# Fitting a nanobody to the helices and loops of a response regulator

How does a binder grip a surface that mixes small hydrophobic side chains with polar groups and exposed backbone? It has to cover the greasy parts closely while replacing any hydrogen bonds to water that it takes away. That is the problem here, where the target is a response regulator transcription factor from the Terrabacteria group and the binder is a nanobody.

Target sequence: MGADEYLTKPCRKDRLLARVSNILKRYEGRTNLIEGPDFLLDQQTYTLYIHNTSVVLPKNQGKLLVALLSGGDALVTTEQLCIALWGTTEYIDENALQVNLTRLKKTMSGLEMKQRIVAVRGMGYRLETGVAP

Starting nanobody: QVQLVESGGGLVQPGGSLRLSCVASGFSIRNFWMNWFRQAPGKEREFVAGVLIALDISYYADSVKGRFTVSRDDAKNTVYLQMNSLKPEDTGVYYCKRIGDMYGGPLWGQGTQVTVSS

All structures and binding outcomes here come from computation, and none is measured. Residues are numbered sequentially along each chain, without an antibody numbering scheme. Every swap is in the binder, and each variant is built on the running best and compared with it.

## Leu52Met

Is binding increased, decreased or unchanged by Leu52Met? It is predicted to be greatly decreased.

Leu52, in the binding loop CDR2, rests against the target's helical residues Ala67 and Ser70. With methionine, the nanobody has no reliable placement on the target. Both side chains are hydrophobic, so the likely issue is shape: branched leucine may fit these small residues better than a longer, more flexible chain. We keep the starting design.

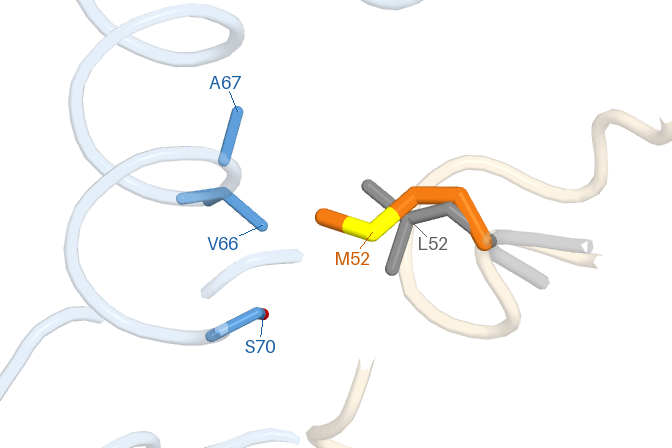
Leu52Met beside target Val66, Ala67 and Ser70, with the old side chain gray, the new one orange and the target's residues blue. Dashes in these pictures mark polar contacts in a single prediction; the text follows the consensus of the predictions, so the two can differ.

## Ala54Pro

Does Ala54Pro make the nanobody stick better? No, predicted binding is worse, and alanine stays.

Ala54 in CDR2 only grazes the target's Gln43 and Val66, yet the proline variant cannot be placed with confidence. So light a contact explains little. Proline restricts the backbone and removes its amide hydrogen, which may distort the loop.

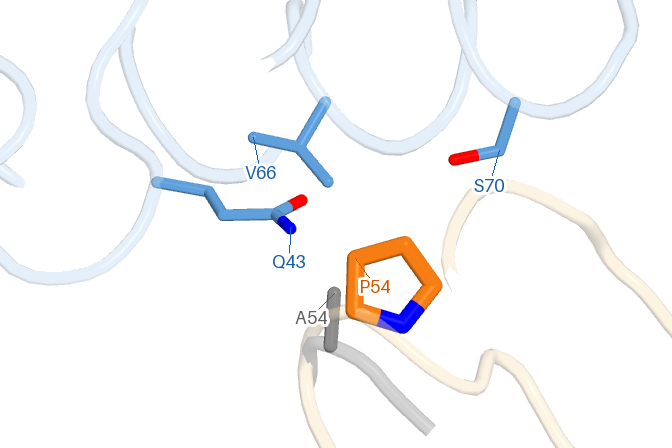
Ala54Pro with target Gln43, Val66 and Ser70.

## Leu52Phe and Tyr103Leu

Would you expect Leu52Phe with Tyr103Leu to strengthen, weaken or preserve binding? The pair weakens it sharply, by this prediction.

Beforehand, Leu52 lies on target Ala67 and Ser70, while Tyr103 in CDR3 has no consistent partner. Afterward, no dependable bound arrangement emerges. A phenyl ring may be too bulky at position 52, though this variant cannot separate the swaps. Neither is kept.

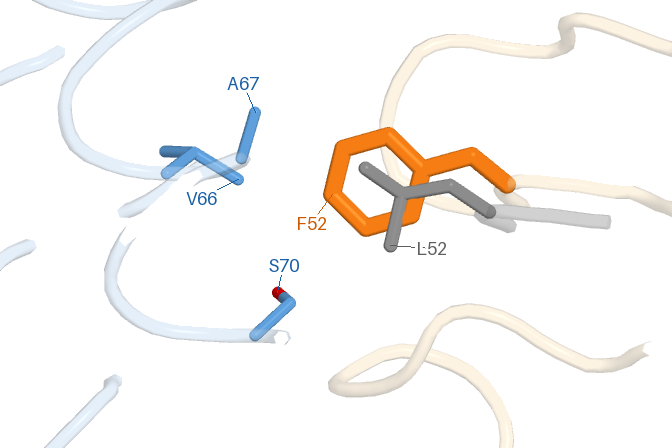
Leu52Phe with target Val66, Ala67 and Ser70.

## Ile57Val

After Ile57Val, does the nanobody bind more or less avidly? More avidly, the prediction suggests, and this variant becomes the running best.

Ile57 in CDR2 touches Ile83 and Ala84 on a target helix. Valine, one carbon smaller, keeps Ile83 and gives up Ala84. Losing a contact does not explain a gain, but the shorter side chain may sit against the helix with less strain.

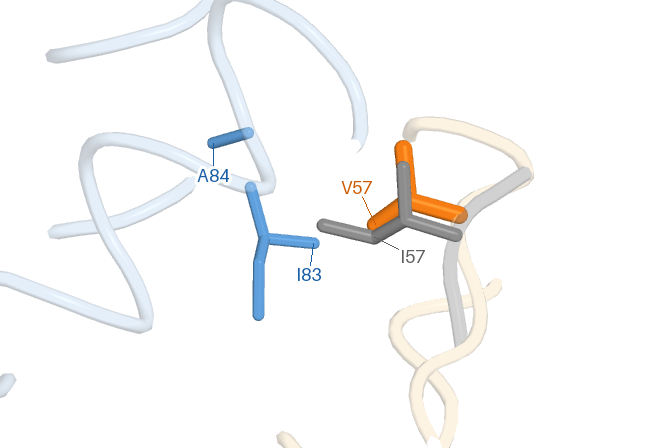
Ile57Val with target Ile83 and Ala84.

## Phe32Gly and Tyr59Asn

Do Phe32Gly and Tyr59Asn improve binding? No, they make computed binding much worse, and both are dropped.

Phe32 in CDR1 brushes target Ser70, and Tyr59 in CDR2 leans on target Ile83. With both rings gone, the nanobody's position is uncertain. Asparagine is a poor cover for a hydrophobic isoleucine, and glycine could loosen CDR1, so either swap might contribute.

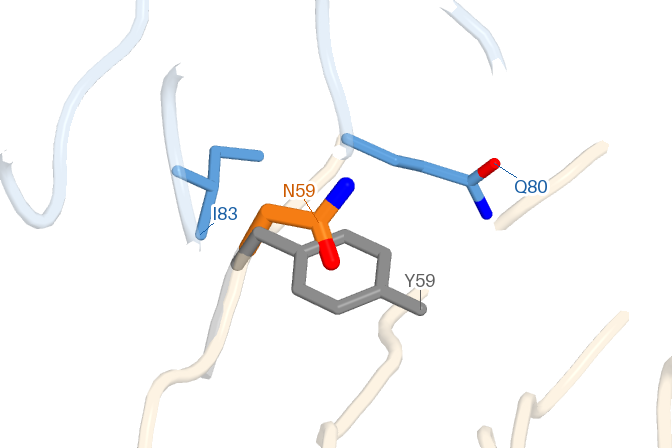
Tyr59Asn with target Gln80 and Ile83.

## Gly104Asp

How would you classify binding after Gly104Asp: increased, decreased or unchanged? It is essentially unchanged in the model.

Neither residue at this CDR3 position holds a steady contact with the target. Elsewhere, binder Tyr59 meets target Gln80, binder Ile99 meets target Gly71, and the backbones of binder Gly100 and target Gly72 form a hydrogen bond. These additions bring no clear advantage, so the running best keeps glycine.

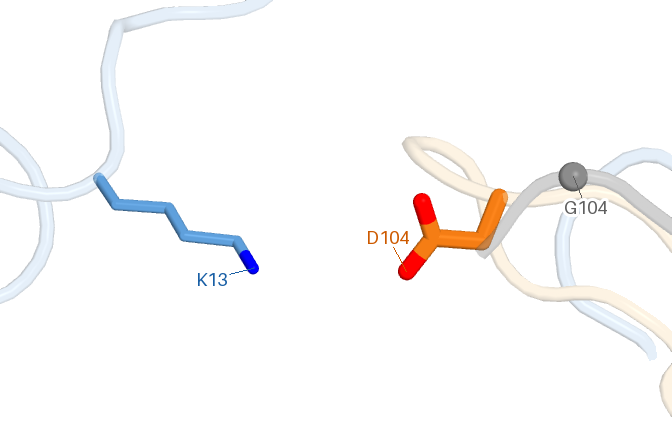
Gly104Asp with target Lys13.

## Phe32Asn

Does Phe32Asn help the nanobody hold on? Yes, predicted binding improves, and the swap joins the running best.

Asparagine skims target Ser70 just as phenylalanine does. The differences lie elsewhere, with binder Asn31 now against target Ile34 and binder Ile99 against target Gly71. The benefit may therefore be indirect, with a smaller polar residue letting CDR1 and CDR3 settle closer.

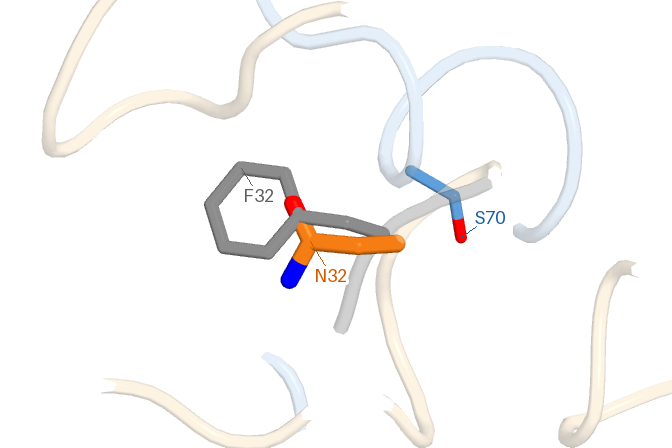
Phe32Asn with target Ser70.

## Leu55Val

What is your estimate for Leu55Val: stronger, weaker or preserved binding? The computed answer is far weaker, so leucine stays.

Both residues at this CDR2 position contact the target's Lys63, Val66 and Ala84, and binder Val57 even gains target Ala84. The partners alone do not account for the loss. Valine is shorter and branches nearer the backbone, so it may touch the same residues while filling the space between them poorly.

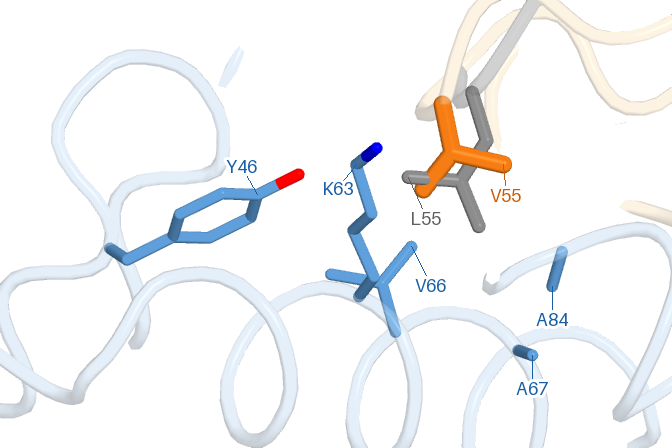
Leu55Val with target Tyr46, Lys63, Val66, Ala67 and Ala84.

## Asn31Thr and Leu55Val

With Asn31Thr alongside Leu55Val, is binding more or less avid? Much less avid, as modelled, and neither swap is kept.

Asn31 in CDR1 touches target Ile34 and hydrogen-bonds to target Gln43. Threonine keeps Ile34, loses the Gln43 bond and bonds through its backbone to target Ser70. Val55 retains leucine's partners, while the nanobody shifts and its Met102 reaches target Asp73. Since Leu55Val is very costly alone, we can say only that threonine fails to rescue it.

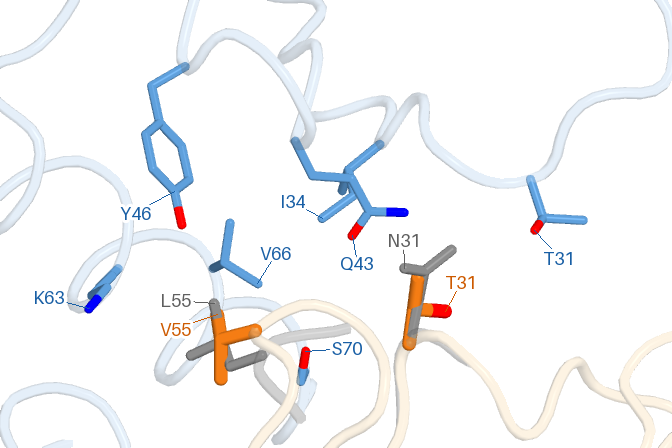
Leu55Val and Asn31Thr with target residues including Ile34, Gln43, Lys63, Val66 and Ser70.

## Leu52Val

Does Leu52Val improve binding? No, it is predicted to make binding far worse.

Leucine covers target Ala67 and Ser70, whereas valine leaves the nanobody without a convincing docking position. Shorter valine and longer methionine both fare badly, which suggests that this spot needs leucine's particular reach and branching. Leu52 stays.

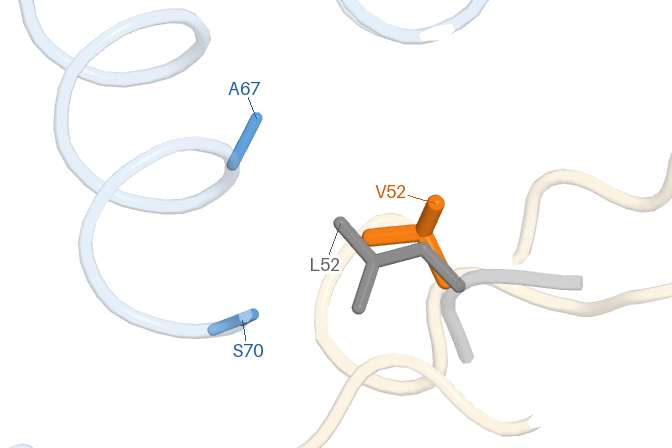
Leu52Val with target Ala67 and Ser70.

## Asn31Leu and Trp33Phe

Do Asn31Leu and Trp33Phe leave binding increased, decreased or unchanged? Steeply decreased, by the calculation, so both are set aside.

Trp33 in CDR1 spreads across the target's Ala67, Ser70, Val76 and Gln80 and donates a hydrogen bond to the Ala67 backbone. Binder Asn31 touches target Ile34 and bonds to Gln43. The variant yields no trustworthy complex. Neither new side chain can make those hydrogen bonds, a plausible cause that we cannot divide between the swaps.

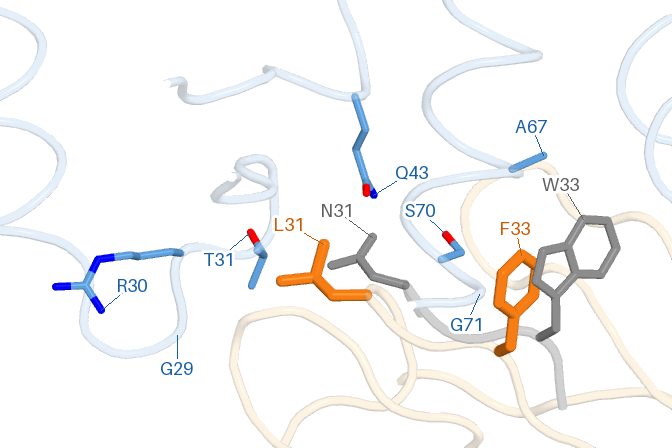
Trp33Phe and Asn31Leu with target residues including Thr31, Gln43, Ala67 and Ser70.

## Ile99Gly and Met102Phe

Do Ile99Gly and Met102Phe make the nanobody stick better? No, modelled binding is much worse, and the running best stands.

In CDR3, Ile99 rests on target Gly71, and glycine loses that contact. Met102 only brushes target Glu35 and Gly72, whereas phenylalanine lies firmly against Gly72. Binder Asn31 also loses its hold on target Ile34. The ring's contact may be too little to offset a looser loop, or the ring may itself displace its neighbors.

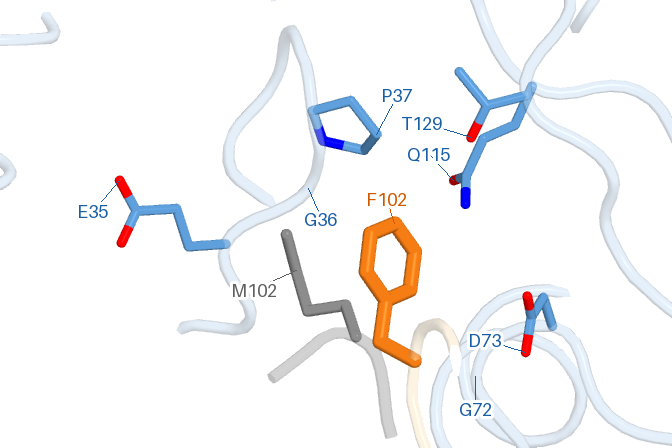
Met102Phe with target residues including Glu35, Gly72 and Asp73.

## Asn31Gln

Would Asn31Gln strengthen, weaken or preserve binding? It roughly preserves it, by this prediction.

Both amides touch target Ile34. Asparagine hydrogen-bonds to target Gln43, while the longer glutamine bonds to the backbone of target Leu33. This looks like an even trade, and the running best keeps Asn31.

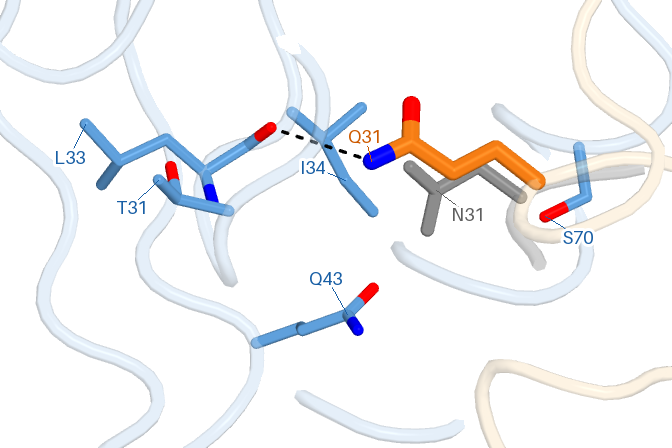
Asn31Gln with target Thr31, Leu33, Ile34, Gln43 and Ser70.

## Asp101Arg and Tyr103Ser

After Asp101Arg and Tyr103Ser, does the nanobody bind more or less avidly? More avidly in the model, and both swaps enter the running best.

In CDR3, Asp101 lightly touches target Gly71 and Gly72, and arginine is similarly light on Gly71, Asp73 and Ala74. Serine gives up tyrosine's glancing contact with target Glu35, while binder Met102 gains target Asp73. Replacing a negative charge with a positive one near Asp73 could help, but no salt bridge appears, and removing the tyrosine's bulk could matter too.

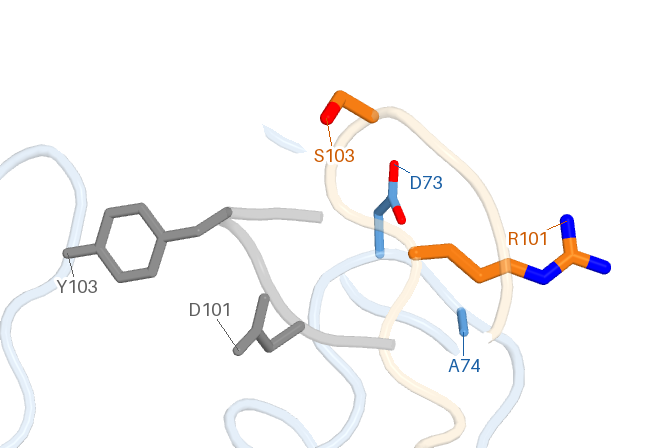
Asp101Arg and Tyr103Ser with target Asp73 and Ala74, the old binder laid onto the new pose.

## Asn32Lys and Leu52Phe

Does combining Asn32Lys with Leu52Phe improve binding? No, predicted binding falls a long way, and neither is carried forward.

Asn32 grazes target Ser70, and Leu52 sits on target Ala67 and Ser70. After the swaps, the complex is too uncertain to assign contacts. Both variants containing Phe52 fare badly, which fits crowding against the helix, but that swap is never tested alone and lysine may add to the damage.

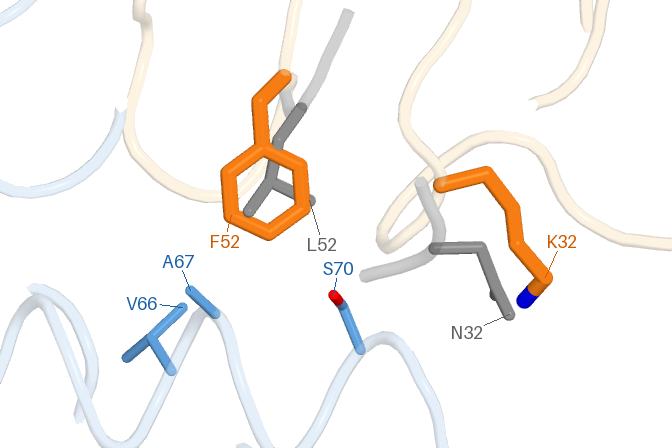
Leu52Phe and Asn32Lys with target Val66, Ala67 and Ser70.

## Arg101Gly and Gly104Asp

Is binding increased, decreased or unchanged by Arg101Gly with Gly104Asp? It is predicted to be increased, making this the running best.

Arginine's light contacts give way to hydrogen bonds from the Gly101 backbone to the backbone and side chain of target Asp73. Position 104, previously unengaged, also bonds to Asp73 through its backbone, as does binder Gly105. Binder Ile99 gains target Ala74, binder Trp33 gains a backbone bond with target Ser70, and binder Met102 leaves Asp73.

Glycine may let CDR3 curl around the target's carboxylate, outweighing repulsion from the nearby Asp104. Gly104Asp alone is neutral in an earlier background, but that does not tell us which swap matters here.

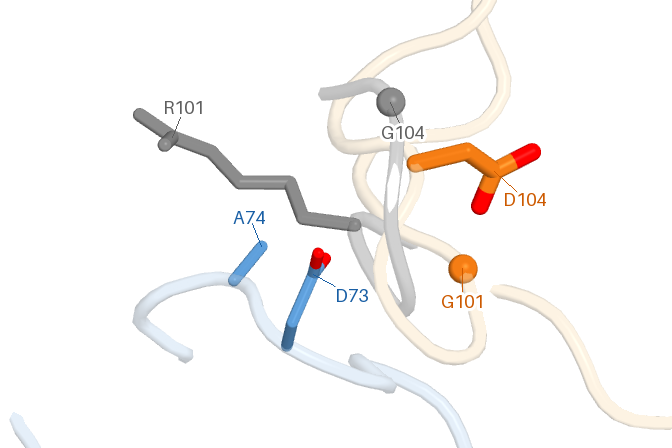
Arg101Gly and Gly104Asp with target Asp73 and Ala74.

## What this target wants from a binder

The best design of the series is: QVQLVESGGGLVQPGGSLRLSCVASGFSIRNNWMNWFRQAPGKEREFVAGVLIALDVSYYADSVKGRFTVSRDDAKNTVYLQMNSLKPEDTGVYYCKRIGGMSDGPLWGQGTQVTVSS

It differs from the start by Phe32Asn, Ile57Val, Asp101Gly, Tyr103Ser and Gly104Asp. Its predicted binding is far better, and its interface is modelled with confidence.

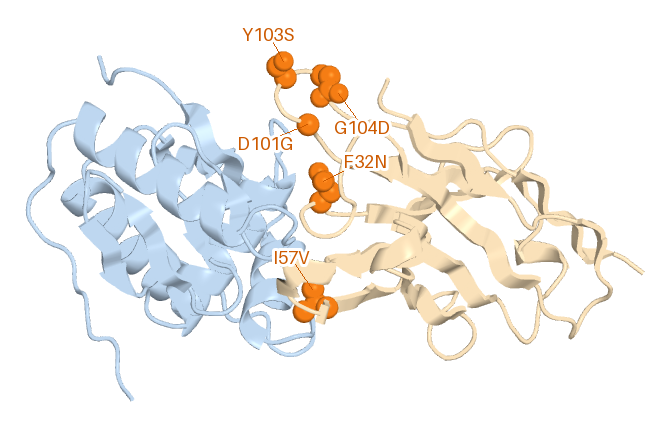
The whole final complex, with the target pale blue, the binder pale orange and the side chains that differ from the start as orange spheres.

Against the target's helices, the predictions favor closely fitted hydrophobic side chains. Binder Trp33 supplies a broad ring and a hydrogen bond to the backbone of target Ala67. Leucine suits position 52, over target Ala67 and Ser70, and position 55, among target Lys63, Val66, Ala67 and Ala84. Binder Val57 and Tyr59 cover target Ile83, with valine preferred to isoleucine at 57.

Around that core, they favor an amide at binder position 31 and asparagine over phenylalanine at 32. In CDR3, they favor Ile99 against target Gly71 and Ala74, followed by a stretch with small residues at 101 and 103 whose backbone can hydrogen-bond to target Asp73. These CDR3 preferences rest on paired swaps.

The predictions argue most clearly against reshaping Leu52 or shortening Leu55, and less strongly against proline at 54. Variants that remove Trp33, Tyr59 or Ile99 also fare very badly, though always alongside another swap. Extra contacts alone do not ensure better predicted binding here, so ask how well each side chain fits as well as what it touches.